User: The target is a winged helix-turn-helix domain-containing protein from Eubacteriales. Where does this nanobody sit on it?

Target sequence, possibly a single domain: MTHHEFAVLAYLARHPGWVFSASQIYEAVWDRDGEHCGTAVASVISQIRRKLTPDTPKGGYIRTVLGSGYKFESVI

Starting nanobody: QVQLVESGGGLVQAGGSLRLSCAASGSVRSVIVAGWYRQAPGKQREVVATSTSGGSTDYADSVKGRFTISRDNDKNTVDLQMNNLKPEDTADYYCRALIGGRSGRADLYWGQGTQVTVSS

Here is the predicted structure of the unmutated complex.
Amino acid sequence: MTHHEFAVLAYLARHPGWVFSASQIYEAVWDRDGEHCGTAVASVISQIRRKLTPDTPKGGYIRTVLGSGYKFESVI
Amino acid sequence: QVQLVESGGGLVQAGGSLRLSCAASGSVRSVIVAGWYRQAPGKQREVVATSTSGGSTDYADSVKGRFTISRDNDKNTVDLQMNNLKPEDTADYYCRALIGGRSGRADLYWGQGTQVTVSS
């Protein structure tokens, strides 16, 4: 698991059930402006999902909240 | 409260082997991600190996083919088998894990460290 993958996962996991936008995640983990961040964050989330729950990537620890962002679900 | 406890460090001759073990104790629902890190004197702490709940493993290039990370979800342990050890593997070794607790919260933990010394 890469540095950014681990950092994104840890950020979400510290606040289970909270929804974070892609820009919030990017700014917290990359420590800079969230402009043009959506592809980078989506790519990292995709890799985390494959590495944690390859059989059910979107039904695992990281859930998408459509139109809002991502949240951590500790009980799967 | 969750704790990570490392064991298995020590002094070994170059070319030898050691097995490090990291046990997660306390209110553990799951070990979501675990890994081994090391810090040599005067250097930054670096990742050695990681293991995910989905079975993905990653290794630092300097240890590929020599080190093997493994996990036992029933015992909540994460081990590092270190073969063909070299003097440059000398460091303090730390376990790190993202652990889901029984409360529904997940937190990141470090172990206390275990010293590995590889003599020539």

Advisor: Its three CDR loops cover the target's N-terminus and first helix, the end of a later helix, and nearby loops and a strand. Numbering is sequential along each chain, without an antibody scheme, and swaps always refer to the binder. Every structure and every gain, loss or tie here is computed, not measured.

User: Taking the starting design as the reference, is Arg29Phe + Gly54Asn likely to harm binding?

Advisor: Yes, likely harmful. In CDR2, Gly54 makes backbone hydrogen bonds with target Lys51 and Leu52, whereas asparagine only grazes them, perhaps because a side chain disturbs this close approach. Phe29 also loses arginine's faint contact, so the cause isn't isolated.

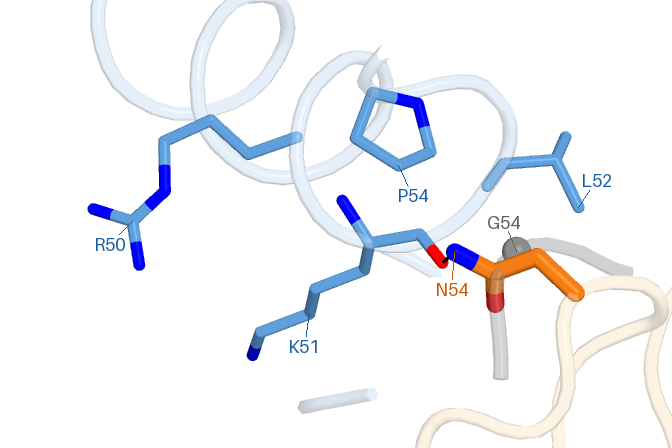
Gly54Asn near target Lys51, Leu52 and Pro54, with the old side chain gray, the new one orange and target residues blue. Each close-up shows one of several predicted models, with close polar atoms joined by dashes; the text counts only contacts that most of the models share.

User: Assess whether Asp58Asn + Ala106Glu damages binding.

Advisor: It does; predicted binding suffers. Neutral Asn58 loses aspartate's salt bridge with target Lys51 and its hydrogen bond to the Met1 backbone. In CDR3, Glu106 keeps alanine's contact with target Phe72, adds Tyr61 and bonds to Ser74, apparently without compensating.

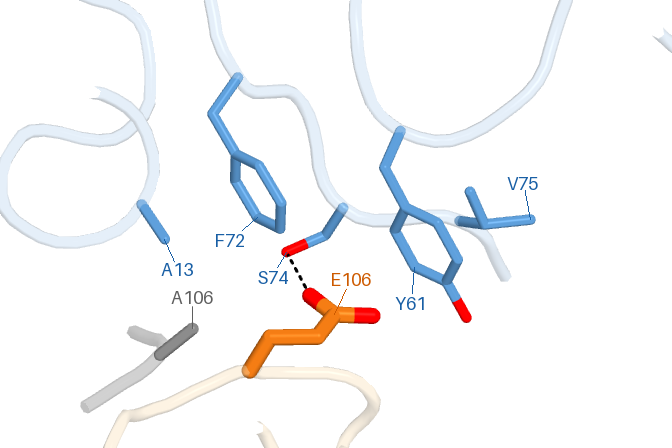
Ala106Glu near target Tyr61, Phe72 and Ser74.

User: Does Ser30Asn + Gly55Asp favour binding or disfavour it?

Advisor: Neither, the prediction suggests, so the reference stays. Ser30 only brushes target Tyr61, and Gly55 target Lys51. Their replacements make no lasting contact, so there seems little to lose.

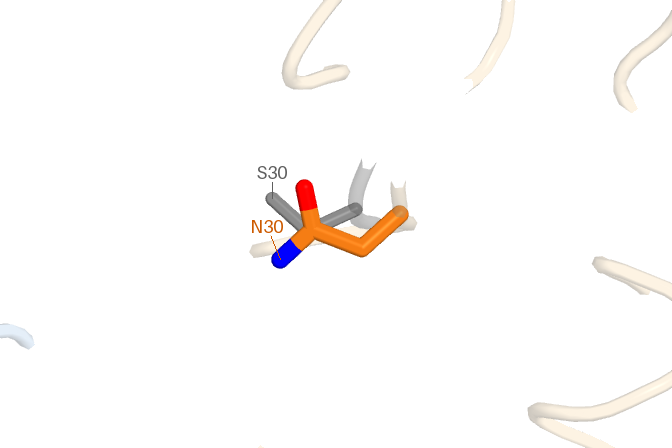
Ser30Asn, with the old binder laid onto the new pose and no target residue close enough to draw.

User: Is Gly54Glu + Ala106Trp likely to be harmful?

Advisor: Yes, predicted binding falls sharply. The variant cannot be placed reliably, so its contacts are unknown. Both swaps add bulk where small residues meet the target, at Lys51 and Leu52 and at Phe72, making crowding plausible.

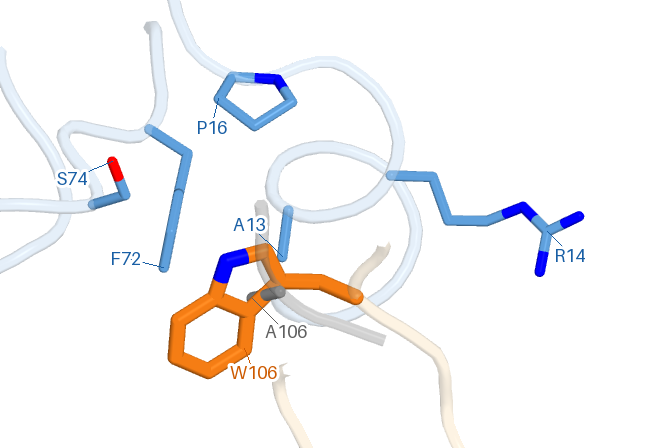
Ala106Trp near target Ala13, Pro16, Phe72 and Ser74.

User: Assess whether Ser53Asn + Ala106Leu damages binding.

Advisor: It does, severely, in the model. Asn53 loses serine's hydrogen bond to the target's Leu52 backbone. Leu106 adds contact with target Tyr61 and a backbone bond to Ser74, but these may not offset a loosened CDR2.

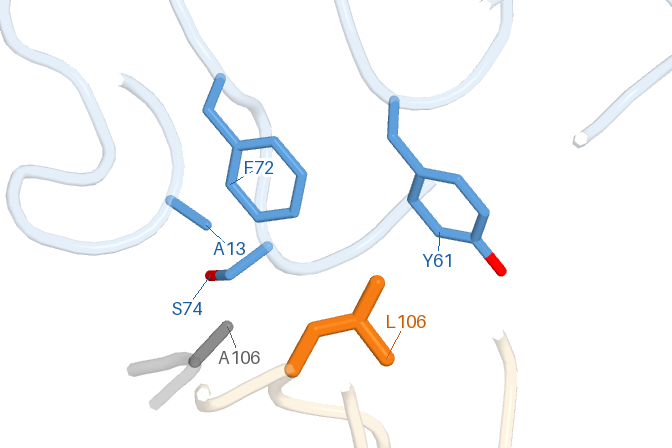
Ala106Leu near target Tyr61, Phe72 and Ser74.

User: Does Ser30His + Leu98Ile favour binding or disfavour it?

Advisor: The prediction disfavours it. His30 turns a glancing contact with target Tyr61 into packing and a hydrogen bond. Ile98 keeps target Leu9 and trades Ala13 for Phe6 and Ala10. These contacts don't explain the decline.

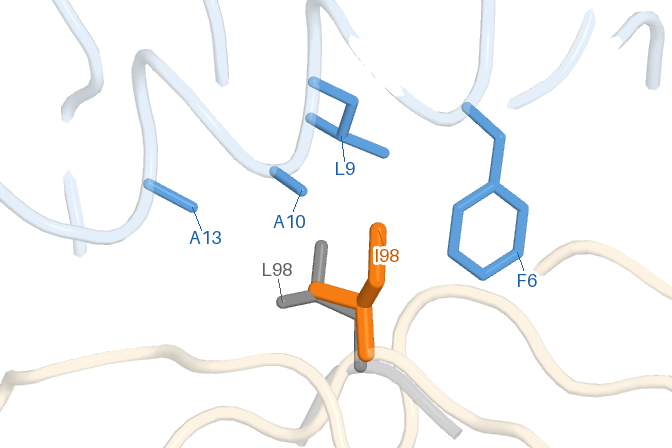
Leu98Ile beside target Phe6, Leu9, Ala10 and Ala13.

User: Is Ile32Leu + Thr50Tyr + Gly104Asn likely to hurt?

Advisor: Yes, likely harmful. Leu32 loosens isoleucine's hold on target Leu52 and Tyr61. Tyr50 spreads over the target's N-terminus and Phe6, its hydrogen bond moving from the Met1 backbone to Thr2's. Position 104's backbone bond moves from target Ser74 to Tyr61. No single swap can be blamed.

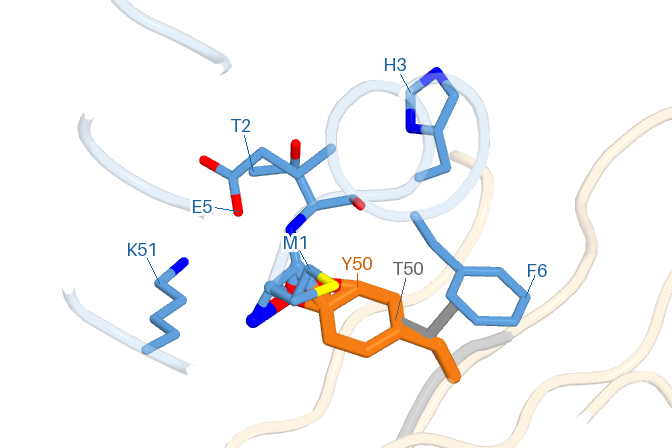
Thr50Tyr near target Met1, Thr2, His3 and Phe6, with the old binder laid onto the new pose.

User: Assess whether Ile32Leu + Ala106Gly damages binding.

Advisor: It doesn't; predicted binding improves, and this becomes the reference. Leu32 now nestles against target Tyr61 and Phe72, leaving Leu52. Gly106 gives up Phe72 for a backbone hydrogen bond with target Ala13, while binder Leu98 gains Phe6 and Ala10, and binder Arg105 gains Arg14. Losing the methyl group may let CDR3 settle against the first helix, though the swaps share the credit.

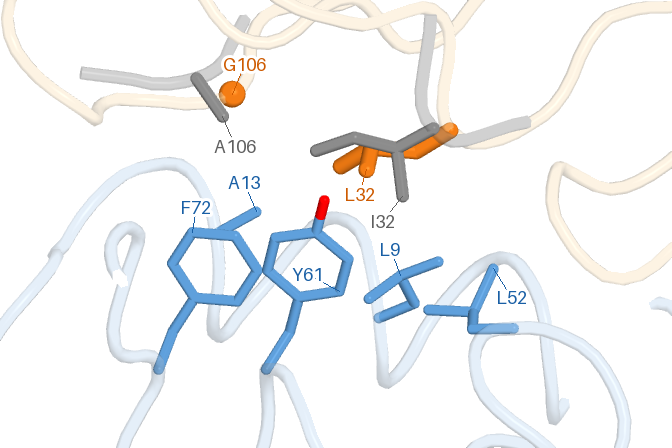
Ile32Leu + Ala106Gly near target Ala13, Leu52, Tyr61 and Phe72.

User: Does Val33Gln + Gly54Ile favour binding or disfavour it?

Advisor: It is strongly disfavoured, with no dependable complex predicted. Glutamine puts a polar group where valine meets the target's nonpolar Met1 and Phe6, and isoleucine may obstruct glycine's backbone bonds.

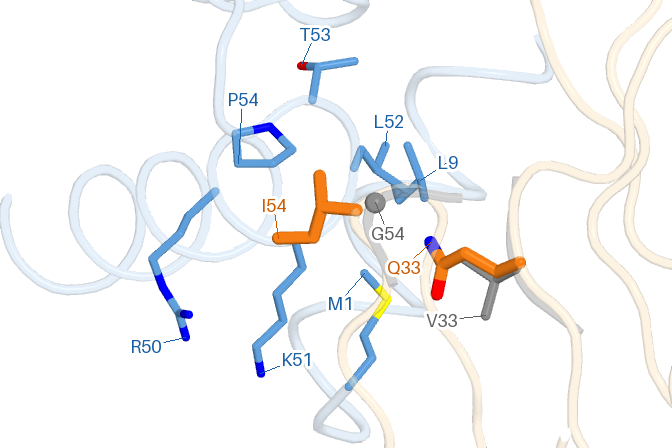
Val33Gln + Gly54Ile near target Met1, Lys51 and Leu52, with the variant laid onto the earlier design's pose.

User: Is Arg29Tyr + Thr52Val + Arg105Thr likely to be harmful?

Advisor: Yes, very, and the modelled placement is unreliable. Valine lacks the hydroxyl with which Thr52 can bond to the target's Lys51 backbone. Threonine is probably too short to match Arg105's contacts with target Arg14 and Pro16. Arg29 has only a marginal contact to lose.

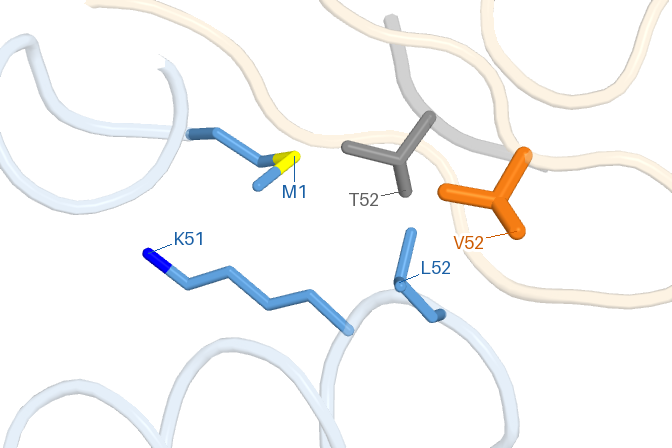
Thr52Val near target Met1, Lys51 and Leu52.

User: Assess whether Ser30Asp + Ser56Gly + Gly100Leu damages binding.

Advisor: It doesn't; computed binding improves, making this the reference. Leu100 lies against target Tyr61, Phe72 and Ser74, where glycine had no lasting contact, and Asp30 hydrogen-bonds to Tyr61. Gly56 gives up serine's contact with target Lys51. Covering the aromatic patch with a hydrophobic side chain plausibly helps.

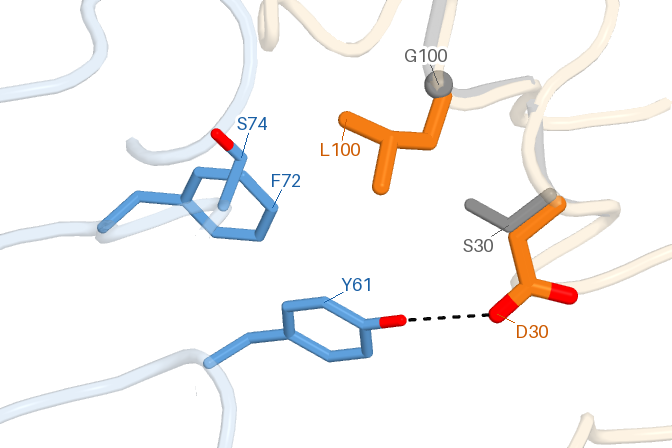
Gly100Leu and Ser30Asp near target Tyr61, Phe72 and Ser74.

User: Does Ser53Trp + Gly54Arg + Asp58Tyr favour binding or disfavour it?

Advisor: The model strongly disfavours it. Positions 53 and 54 lose their hydrogen bonds to the target's Lys51–Leu52 backbone, with Arg54 resting on target Pro54 instead. Tyr58, like aspartate here, only skims target Met1. Binder Asp30 and Leu100 both lose Tyr61, suggesting that a bulky CDR2 shifts the whole nanobody.

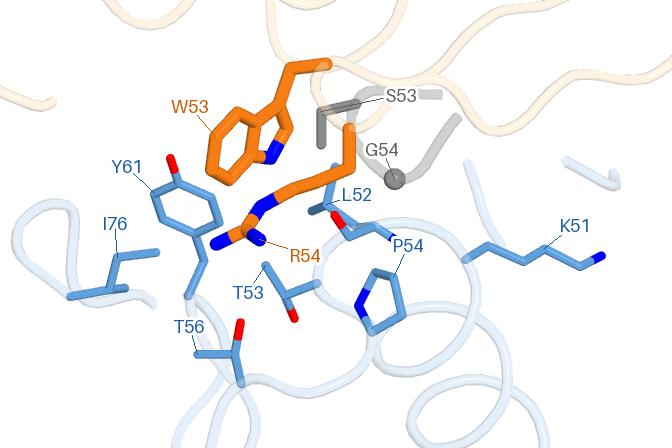
Gly54Arg and Ser53Trp near target Lys51, Leu52, Pro54 and Tyr61.

User: Is Val31Ile + Leu108Thr likely to hurt?

Advisor: No, likely beneficial, and it becomes the reference. Neither residue at 31 engages the target steadily, while the smaller Thr108 keeps target Phe6 and loses Ala10. The contacts leave the gain unexplained.

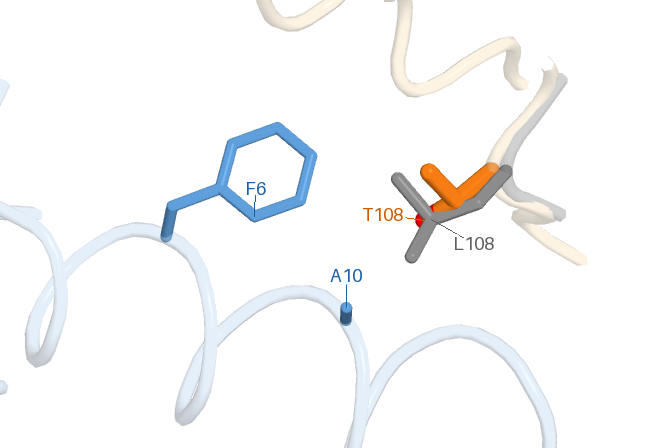
Leu108Thr beside target Phe6 and Ala10.

User: Assess whether Arg29Ser + Leu32Ile + Val33Ile damages binding.

Advisor: It does; predicted binding suffers badly. In this reference Arg29 hydrogen-bonds to the target's Ser74 backbone, and serine loses that. Ile32 adds target Leu52 and Ile33 adds Leu9, yet binder Thr50 and Ser53 lose their bonds to the target backbone. The extra packing may displace CDR2.

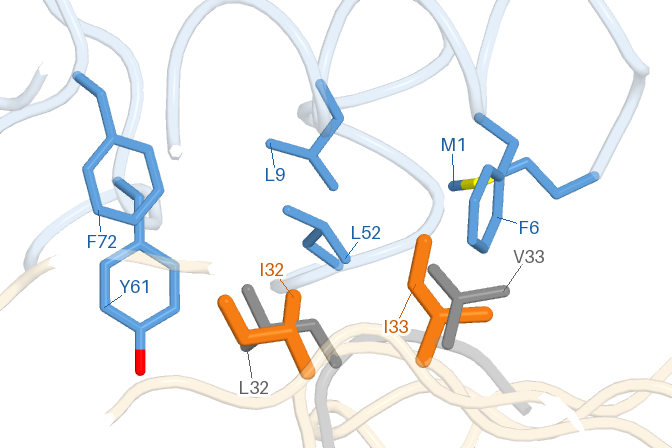
Val33Ile and Leu32Ile near target Phe6, Leu9, Leu52 and Tyr61.

User: Does Val33Ser + Gly104Ser favour binding or disfavour it?

Advisor: It is heavily disfavoured, and no trustworthy complex is predicted. Small, polar serine probably cannot replace valine against target Met1 and Phe6. Gly104 makes only fleeting contacts, though its flexibility could matter to CDR3.

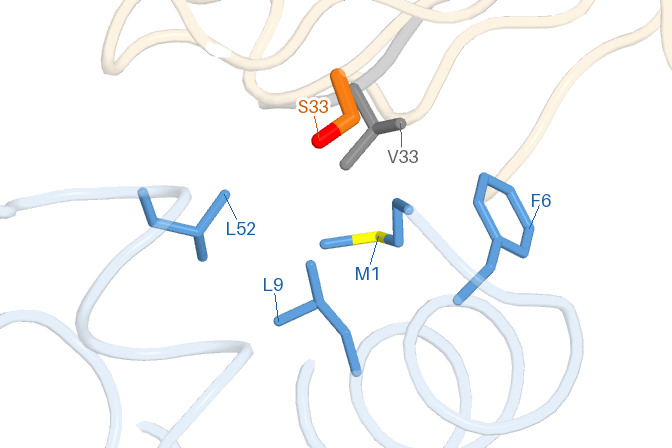
Val33Ser near target Met1 and Phe6, with the variant laid onto the earlier design's pose.

User: Is Leu98Ile + Thr108Ser likely to be harmful?

Advisor: No, likely neutral, so the reference stays. Ile98 covers the same target residues as leucine: Phe6, Leu9 and Ala10. Ser108 keeps Phe6 and bonds to target Arg14, which also gains a salt bridge with binder Asp107. These polar additions bring no clear predicted benefit.

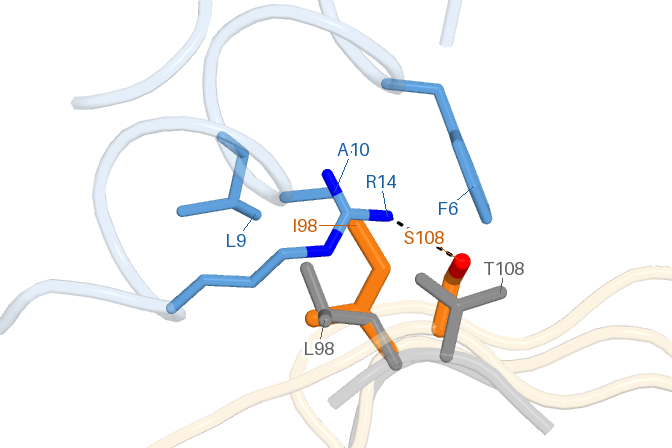
Leu98Ile + Thr108Ser near target Phe6, Leu9, Ala10 and Arg14.

User: Assess whether Leu100Phe + Gly104Pro + Gly106Ser damages binding.

Advisor: It does, greatly, according to the prediction. Phe100 keeps leucine's partners and Pro104 stays peripheral, but Ser106 retains glycine's backbone bond with target Ala13 while losing the one with Arg14. Binder Arg29 and Asp30 lose their hydrogen bonds too. A stiffer, bulkier CDR3 may unsettle CDR1.

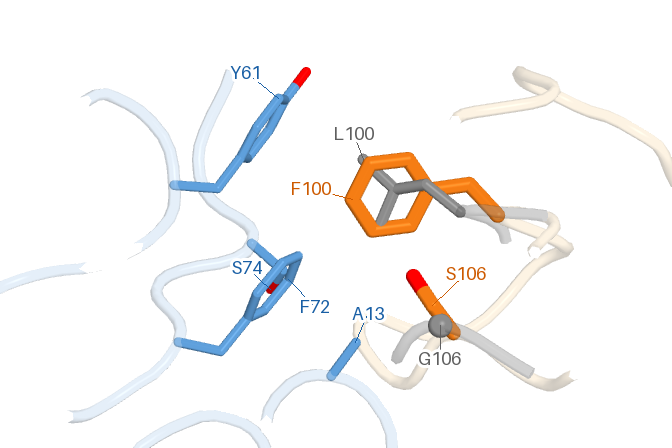
Leu100Phe and Gly106Ser near target Ala13, Tyr61, Phe72 and Ser74.

User: Which design comes out best overall?

Advisor: The one carrying Ser30Asp + Val31Ile + Ile32Leu + Ser56Gly + Gly100Leu + Ala106Gly + Leu108Thr. It is predicted to bind far better than the starting design, with a confidently modelled interface.

Its sequence: QVQLVESGGGLVQAGGSLRLSCAASGSVRDILVAGWYRQAPGKQREVVATSTSGGGTDYADSVKGRFTISRDNDKNTVDLQMNNLKPEDTADYYCRALILGRSGRGDTYWGQGTQVTVSS

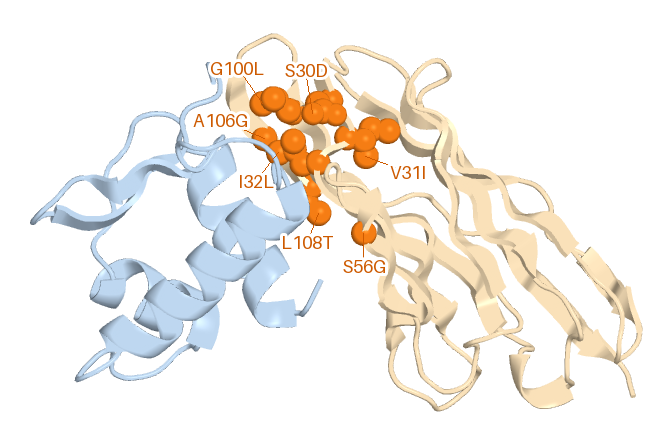
The whole final complex, with the target pale blue, the binder pale orange and side chains that differ from the start as orange spheres.

User: What does this target want from a binder?

Advisor: The predictions favour moderately sized hydrophobic side chains on two patches: binder Val33 and Leu98 around target Phe6, and binder Leu32 and Leu100 against target Tyr61 and Phe72. Binder Arg96 and Thr108 also flank Phe6, while Arg29 and Asp30 add hydrogen bonds to target Ser74 and Tyr61.

They also favour small residues along the target's exposed backbone. Binder Thr50, Thr52, Ser53 and Gly54, supported by Asp58, bond to the main chain at target Met1, Lys51 and Leu52. Binder Gly106 does likewise at Ala13 and Arg14, with Arg105 lying alongside.

The predictions argue against side chains at 54 or 106, polar residues at 33, and losing the small hydroxyl-bearing residues of CDR2. Since swaps always come in groups, these preferences are inferences, and added contacts alone do not ensure better predicted binding.